Biochemist: An arginine sits in a loop of our target, the RCK C-terminal domain of the potassium uptake protein TrkA from Azorhizobium caulinodans, offering both a charge and a long stem to pack against. The binder is an antibody Fv.

The target reads: RGVHSLLDGAGEMIEAEALETSPLVGRPLRDIDLLKGMRIGAVVRNGVVMRPSGDTVVRAQDRVVLFALADDIKRVEQLFRV

The starting design reads: VH: EVQLQQSGAEIVRSGASVKLSCAASGFTSTGVIIHWVKQRPEQGLEWIGWIVLDDGETAYAPKFQGKATMTADTSSNTAYLQLSRLTSEDTAVYFCNGKQSPDIDTIDSYWGQGTTLTVSS VL: DVLMTQTPLSLPVSLGDQASISCRSSQSLLHPVIKGPVEWYLQKPGQSPKLLIYKVSNRYSGVPDRFSGSGSGTDFTLKISRVEAEDLGVYYCFQLFQLSYTFGGGTKLEIK

Predicted starting complex, target first:
């Protein structure tokens, strides 16, 4: 996974692989109410970049690209833990 | 207009299988998700699982693993619920619920009329 | 699985009364980054369920403002500020926090 600083450190673009145990996996994104400082920008599956909607269901091994404000960066780990 | 049309009532013998349908029309989203819900006579609601109409991706309640199989036909925009090895416990009304969310923050929710399944011995 | 326990099972009221329906989960529905995991449904006799509230407190389109939802953690509440005849039926809570999603056992709102 990678972390890319944006907006002079006000936010970060974070790319991580979704684990089967992640709270992002196995439900439509509309069922996942993220904090206001976080936004999923893309889901990459089998090399294909997809724009997410509330109907998108993230699968294990998808790569998820999200934006997080600096204050929320440490919380991003919670999206990828058991 | 959005509509979910479910197949008609079924009477089926114990031990057999049945396949119920839920045909979707009028949805504006390509990623419509169909939930299946069971309601036994004079009982509450039970969530069986959901299926994405476009690609057939599913999630099942553990209680229904091995009992229920959900499939979808993208050409007819129809979801199917197959129930196997029927017992009297499977006698119920089965509803489909179609949800779509083009934006992450919104939800549209529509219900089929229900299909009554009666399992005879 | 997360069990959702609704109380009361039956709620007799007079028209115009306030009604309050409780739903308690068997484990906390709090997560540092996931919010709003509870929906409320009304099923009138002979009909399919209808969505009333999503994400704990958001009224679904067309739902009157006399309906309100609240709660967090293990305790969730649906309130009806002034019961009308069209509100009678069985109310269900539904958690979407953890697969398997689960319904509460239902609360029948009926006239005294």
């Amino acid at each position: 996974r990678g972390v890319h600083s944006l907006l002079d450190g006000a936010g970060e673009m974070i790319e991580a692989e979704a684990l089967e145990t992640s709270p992002l996996v196995g439900r439509p994104l509309r069922d996942i109410d993220l904090l206001k400082g976080m936004r999923i920008g893309a889901v990459v599956r089998n090399g294909v970049v997809m724009r997410p909607s509330g109907d998108t269901v993230v699968r294990a091994q998808d790569r998820v690209v999200l934006f997080a404000l600096a204050d929320d960066i440490k919380r991003v780990e919670q999206l990828f833990r058991v | 207009e959005v509509q979910l049309q479910q197949s008609g009532a079924e009477i089926v013998r114990s031990g057999a299988s049945v396949k119920l349908s839920c045909a979707a029309s009028g949805f504006t989203s390509t990623g419509v998700i169909i939930h299946w819900v069971k309601q036994r006579p004079e009982q509450g609601l039970e969530w069986i699982g959901w299926i994405v109409l476009d690609d057939g991706e599913t999630a099942y309640a553990p209680k229904f693993q091995g009992k229920a199989t959900m499939t979808a036909d993208t050409s007819s925009n129809t979801a199917y619920l197959q129930l196997s090895r029927l017992t009297s416990e499977d006698t119920a009304v089965y509803f489909c619920n179609g949800k779509q969310s083009p934006d992450i923050d919104t939800i549209d929710s529509y219900w089929g009329q229900g299909t009554t399944l009666t399992v005879s011995s | 699985d997360v069990l959702m326990t609704q109380t009361p099972l039956s709620l007799p009221v007079s028209l115009g009364d306030q009604a309050s329906i409780s739903c308690r989960s068997s484990q906390s529905l709090l997560h540092p980054v996931i919010k709003g995991p509870v929906e409320w449904y009304l099923q009138k006799p002979g009909q399919s369920p209808k969505l009333l509230i999503y994400k704990v407190s958001n009224r679904y389109s067309g739902v009157p403002d006399r309906f309100s939802g609240s709660g967090s953690g293990t305790d969730f509440t649906l309130k009806i500020s002034r019961v009308e005849a069209e509100d009678l039926g069985v109310y269900y809570c539904f958690q979407l926090f953890q697969l398997s999603y689960t319904f509460g056992g239902g609360t029948k709102l009926e006239i005294k």

Structural biologist: Every structure and effect on binding here comes from computation, not experiment. Binder residues carry HC or LC for heavy or light chain, numbered sequentially along each; unprefixed residues are the target's. The baseline is the best design so far.

Biochemist: The start has no reliable pose, so no contacts to cite. Could glutamine in place of HC Ser29, lysine in place of HC Ser101 and histidine in place of LC Phe97 boost binding?

Structural biologist: No, predicted binding falls. The pose remains uncertain, so contacts cannot say why.

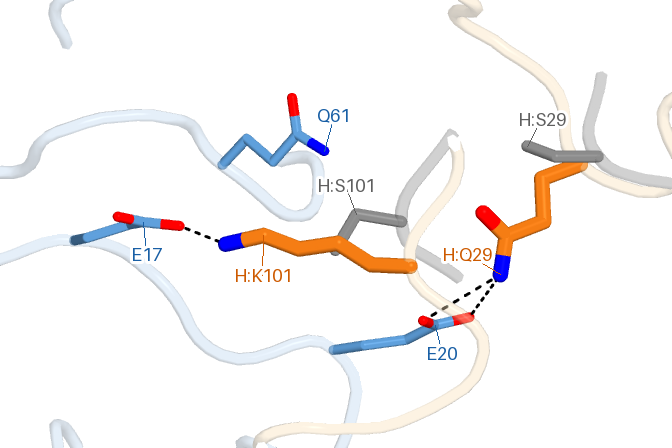
HC Lys101 and HC Gln29 with target Glu17, Glu20 and Gln61, the old binder overlaid on the new pose (old side chains gray, new orange, target blue). The close-ups each come from a single predicted structure, whose polar contacts are dashed; some don't hold up in repeat predictions, and the text doesn't count them.

Biochemist: From the same start, are isoleucine in place of HC Val52, leucine in place of HC Ile104 and valine in place of LC Leu96 expected to increase affinity?

Structural biologist: Yes, a large increase is expected, and this becomes the baseline. HC Ile52 meets Val57, HC Leu104 nestles against Leu29, Arg39 and Ser53, and LC Val96 touches Asp31 while its backbone hydrogen-bonds to Arg27. All remain hydrophobic, suggesting better shape fit, though the credit cannot be divided.

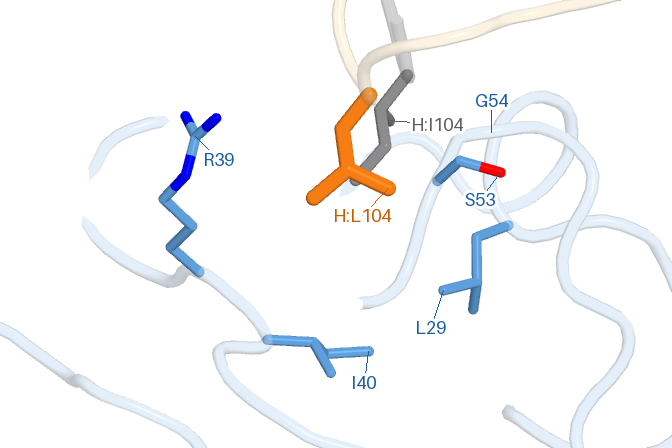
Leucine in place of HC Ile104, with target Leu29, Arg39 and Ser53.

Biochemist: HC Ile33 rests on Pro28, and HC Asp105 salt-bridges Arg39. Might methionine and phenylalanine, respectively, bind more poorly?

Structural biologist: Yes, much poorer binding is expected. Methionine still reaches Pro28, but phenylalanine finds no lasting partner, and LC Val33 leaves Leu35 for Pro23. Losing the charge pair probably contributes.

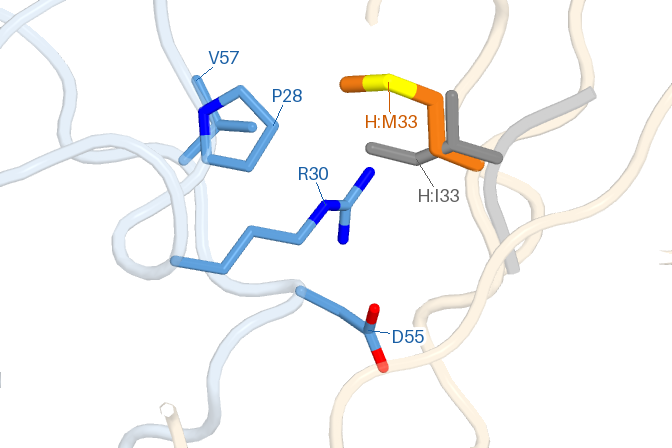
Methionine in place of HC Ile33, with target Pro28 and Asp55.

Biochemist: HC Lys99 lies against Arg30, while LC Val96 contacts Arg27 and Asp31. Is it fair to say that histidine and asparagine in their respective places outperform the baseline?

Structural biologist: No, they are predicted to fall far short. Both only graze the target, and despite new contacts elsewhere, the Arg39 salt bridge goes. The lost packing may have steadied neighboring loops.

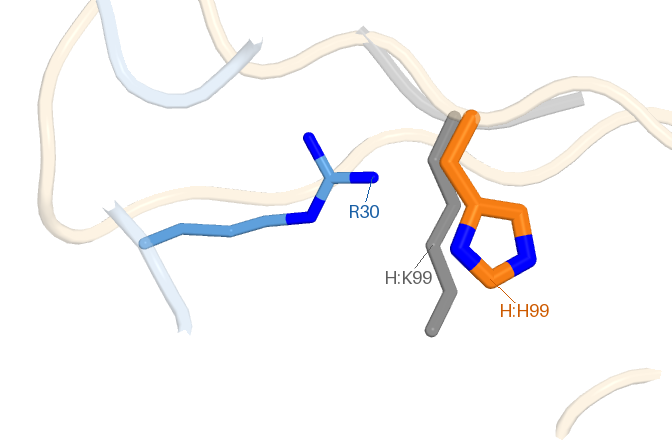
Histidine in place of HC Lys99, with target Arg30.

Biochemist: Would leucine in place of HC Asp103 and glutamine in place of LC Phe97 be a step backward? The originals bond through their backbones to Gly54 and Arg27, respectively.

Structural biologist: Yes, modelled binding worsens. Glutamine keeps the Arg27 bond, but the Gly54 bond and Arg39 salt bridge disappear. Perhaps aspartate helps shape the third HC loop.

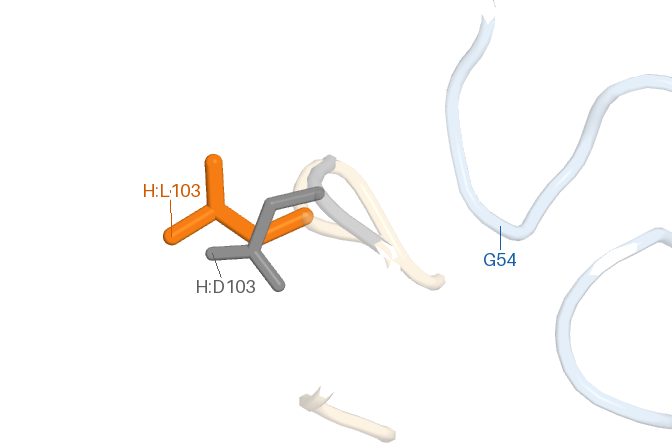
Leucine in place of HC Asp103, with target Gly54.

Biochemist: HC Ile52 touches Val57, and LC Pro32 touches Gln78. Could valine in place of the isoleucine and glutamate in place of the proline boost binding?

Structural biologist: No, predicted binding drops sharply. Glutamate adds a hydrogen bond to Gln78, while valine hardly reaches Val57. Losing proline's rigidity may cost more than that bond returns.

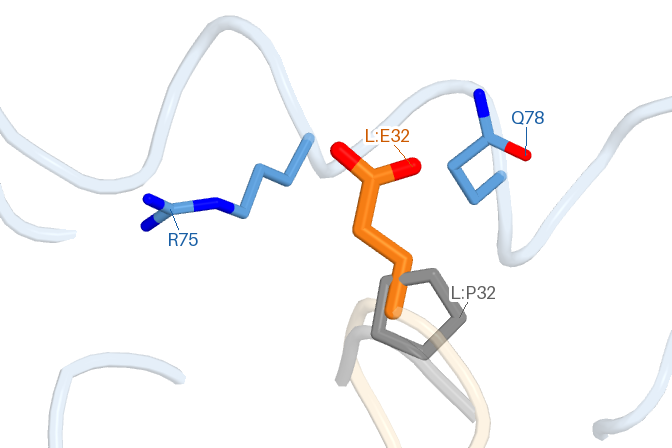
Glutamate in place of LC Pro32, with target Arg75 and Gln78.

Biochemist: HC Gln100 skims Arg30 and Asp55, HC Ser101 bonds with both and with Gly54, and LC Leu99 leans on Arg27. Are lysine, asparagine and tyrosine, in that order, expected to increase affinity?

Structural biologist: No, a large decrease is expected, with no reliable pose left. Crowding at the serine's position is one possible cause.

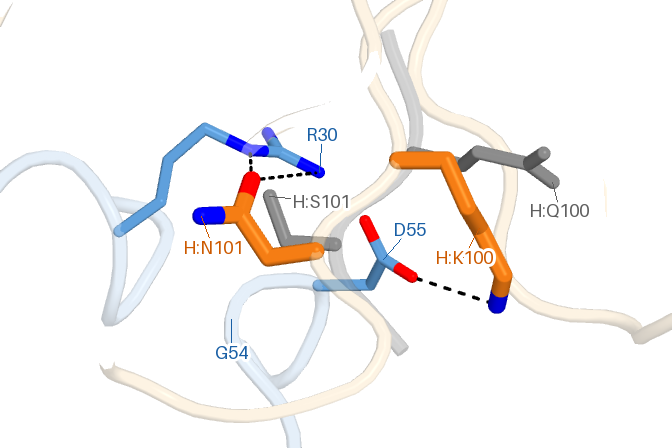
The HC Asn101 and HC Lys100 replacements, with target Arg30, Gly54 and Asp55.

Biochemist: HC Asp103 bonds to Gly54, HC Leu104 meets Leu29, Arg39 and Ser53, and LC Ile34 sits among Pro23, Ile32 and Leu79. Might glutamate, aspartate and leucine, respectively, weaken binding?

Structural biologist: Yes, far weaker binding is expected, and the pose becomes uncertain. A charge beside hydrophobic Leu29 is plausibly costly, but any of the three could be responsible.

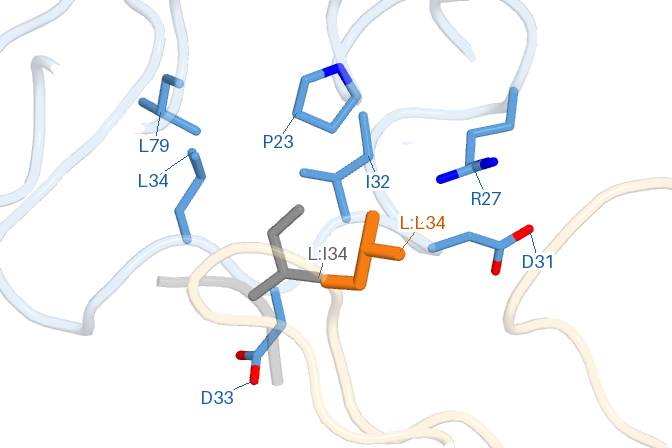
Leucine in place of LC Ile34, with target Pro23, Ile32 and Leu79.

Biochemist: Take asparagine in place of LC Pro37, which has no stable contact, and serine in place of LC Leu99, which leans on Arg27. Does that outperform the baseline?

Structural biologist: It does in the prediction, and both replacements are kept. Asparagine hydrogen-bonds to Asp31's backbone, and HC Trp50 gains Pro28. These gains may outweigh serine's fainter contact with Arg27.

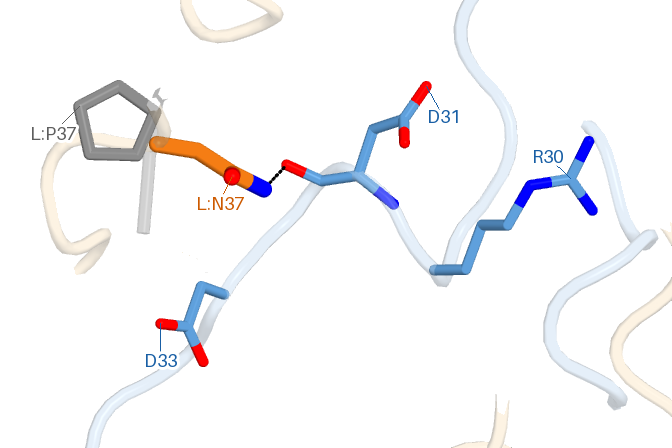
Asparagine in place of LC Pro37, with target Arg30, Asp31 and Asp33.

Biochemist: LC Ile34 occupies its hydrophobic patch, while LC Asn37 and LC Tyr101 both bond to Asp31. Would leucine in place of the first and lysines in place of the others be a step backward?

Structural biologist: Yes, a large predicted one, leaving no dependable pose. Positive charge apparently cannot substitute for well-aimed hydrogen bonds, although leucine may also be to blame.

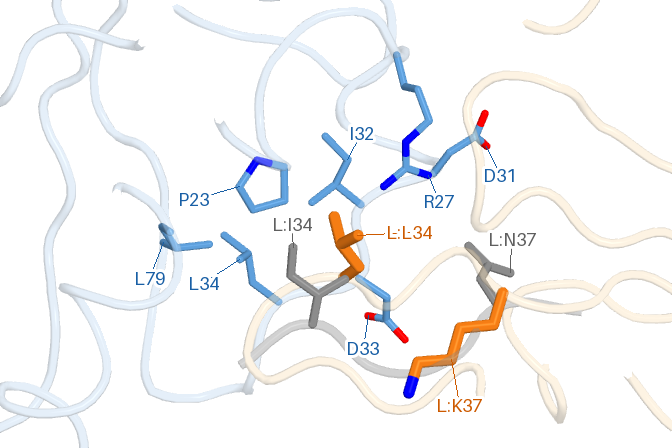
LC Leu34 and LC Lys37 overlaid on the earlier pose, with target Pro23, Asp31 and Ile32.

Biochemist: HC Ser101 contacts Arg30, Gly54 and Asp55, and LC Lys35 salt-bridges Asp33. Could threonine and histidine in their respective places boost binding?

Structural biologist: No, predicted binding stays level, so the baseline stands. Threonine preserves serine's contacts. Histidine loses the salt bridge but keeps the backbone bond to Asp33, which may matter more.

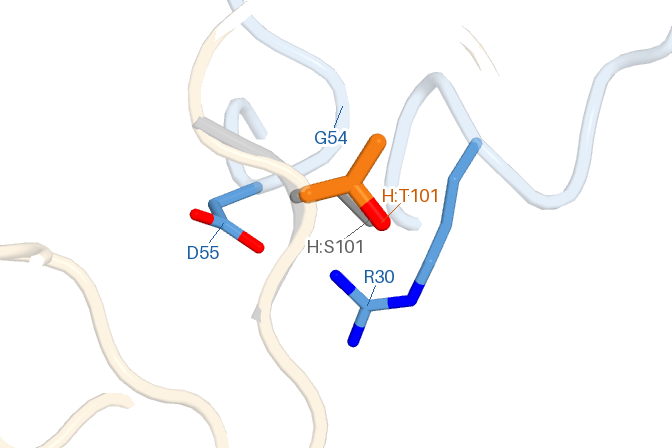
Threonine in place of HC Ser101, with target Arg30, Gly54 and Asp55.

Biochemist: Are valine in place of LC Leu30, proline in place of LC Gly36 and tyrosine in place of LC Gln98 expected to increase affinity? The glutamine brushes Arg27; the other two lack stable contacts.

Structural biologist: Yes, an increase is expected, making this the baseline. Only proline even grazes the target, at Asp33, though LC Lys35 gains packing against Leu35. Direct contacts explain little; proline may stiffen the loop.

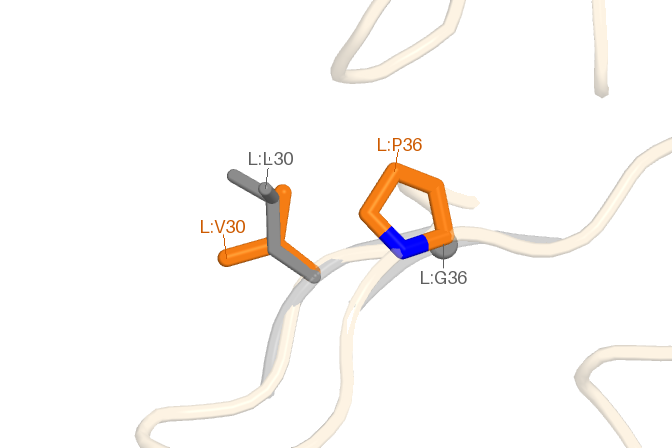
The LC Pro36 and LC Val30 replacements, with no target residue near enough to draw.

Biochemist: HC Gln100 skims Asp55, HC Leu104 meets Leu29, Arg39 and Ser53, and LC Phe97's backbone bonds to Arg27. Might a candidate with glutamate, isoleucine and tyrosine, respectively, bind more poorly?

Structural biologist: Yes, poorer binding is expected. Glutamate and tyrosine retain the old contacts, but isoleucine misses Arg39, and HC Asp103 releases Gly54. Branching nearer the backbone may fit less well here.

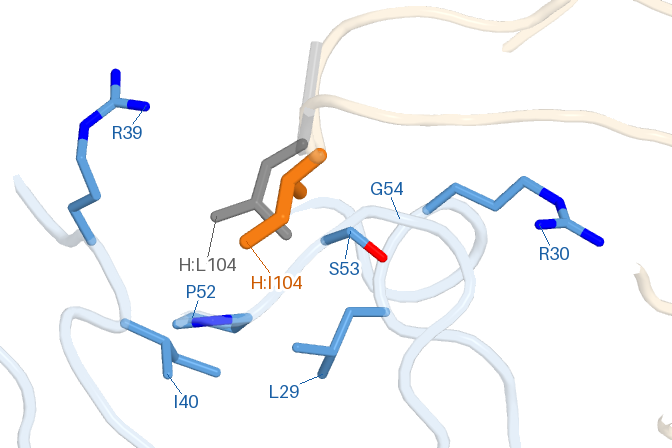
Isoleucine in place of HC Leu104, with target Leu29, Arg39 and Ser53.

Biochemist: Now glutamate in place of HC Gln100, beside Asp55, comes with proline in place of HC Val32, which lacks a steady partner. Does this candidate beat the baseline?

Structural biologist: No, predicted performance is on par, and neither is kept. Proline finds no partner either, and glutamate only brushes Arg30 and Asp55, so both positions seem peripheral.

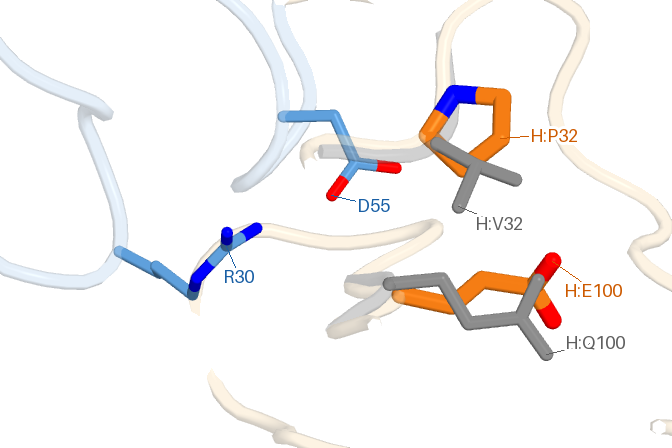
The HC Glu100 and HC Pro32 replacements, with target Arg30 and Asp55.

Biochemist: HC Ile107 presses on Arg30, LC Ile34 on Pro23, Ile32 and Leu79, and LC Ser99 grazes Arg27. Would leucine, tryptophan and alanine, in that order, set the binder back?

Structural biologist: Yes, modelled binding worsens greatly. Alanine changes little, and tryptophan keeps the patch and adds Asp33, but packing on Arg30 loosens and LC Val33 loses Leu35. Tryptophan's bulk or leucine's different branching may displace the loops.

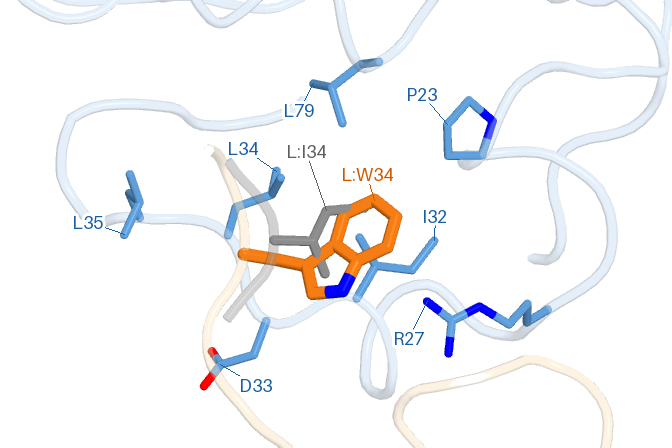
Tryptophan in place of LC Ile34, with target Pro23, Ile32, Asp33 and Leu79.

Biochemist: HC Glu57 pairs with Arg59, HC Ser101 bonds to Gly54 and Asp55, and HC Asp105 pairs with Arg39. Could phenylalanine, asparagine and glutamate, respectively, strengthen binding?

Structural biologist: No, they are predicted to reduce it. Phenylalanine lies against Arg59 and asparagine against Arg30 and Gly54, but both salt bridges and those backbone bonds vanish. Near Arg39, length seems to matter alongside charge.

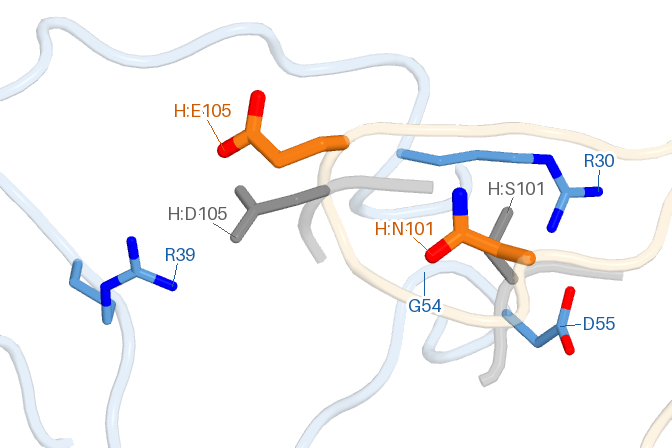
The HC Asn101 and HC Glu105 replacements, with target Arg30, Arg39 and Gly54.

Biochemist: HC Ile52 touches Val57, LC Lys35 holds Asp33 and Leu35, and LC Val96 contacts Arg27 and Asp31. Are valine, arginine and proline in their respective places expected to raise affinity?

Structural biologist: No, little change is expected, and the baseline stays. Arginine keeps the Asp33 salt bridge and trades Leu35 packing for a bond to Leu34's backbone, while proline preserves the old contacts. Valine scarcely reaches Val57, but HC Glu57 now touches it, perhaps compensating.

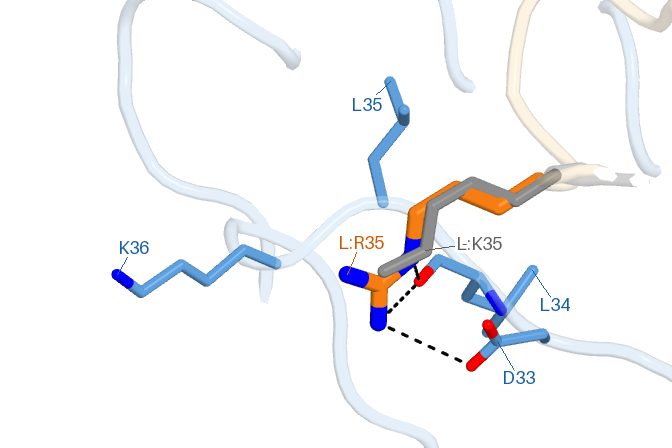
Arginine in place of LC Lys35, with target Asp33, Leu34 and Leu35.

Biochemist: Which design comes out best overall?

Structural biologist: The one carrying HC Ile52 and HC Leu104 with LC Val30, LC Pro36, LC Asn37, LC Val96, LC Tyr98 and LC Ser99. It is predicted to bind far better than the start, with moderate confidence in its interface.

Its sequence is: VH: EVQLQQSGAEIVRSGASVKLSCAASGFTSTGVIIHWVKQRPEQGLEWIGWIILDDGETAYAPKFQGKATMTADTSSNTAYLQLSRLTSEDTAVYFCNGKQSPDLDTIDSYWGQGTTLTVSS VL: DVLMTQTPLSLPVSLGDQASISCRSSQSLVHPVIKPNVEWYLQKPGQSPKLLIYKVSNRYSGVPDRFSGSGSGTDFTLKISRVEAEDLGVYYCFQVFYSSYTFGGGTKLEIK

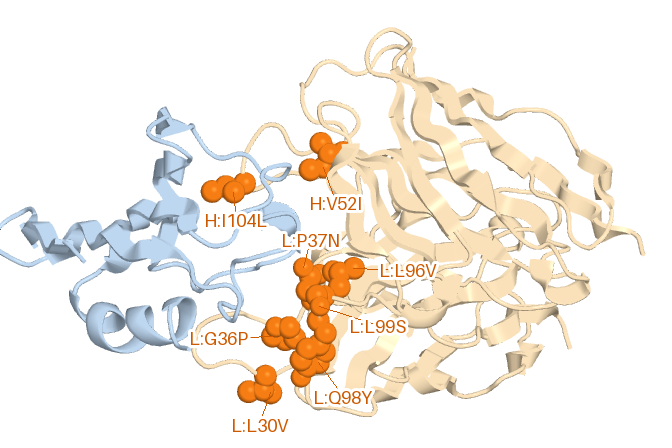
The final complex, target pale blue and binder pale orange, with side chains changed from the start as orange spheres.

Biochemist: So what does this target want from a binder?

Structural biologist: The predictions favor acidic partners for two arginines: HC Asp105 for Arg39, and HC Asp55 and HC Glu57 for Arg59. The loop arginine Arg30 instead takes packing from HC Lys99 and HC Ile107. They also favor closely fitted aliphatic side chains at HC Leu104, LC Val33 and LC Ile34, and neutral hydrogen-bond partners for Asp31 at LC Asn37 and LC Tyr101.

Backbone bonds to Gly54 fare best with serine or threonine at HC position 101 and aspartate at HC position 103, whereas LC position 35 appears tolerant. Since the replacements come in groups, individual preferences remain inferences. Still, the predictions argue against breaking the Arg39 salt bridge, loosening the packing around Arg30, or putting charge or extra bulk into the hydrophobic contacts.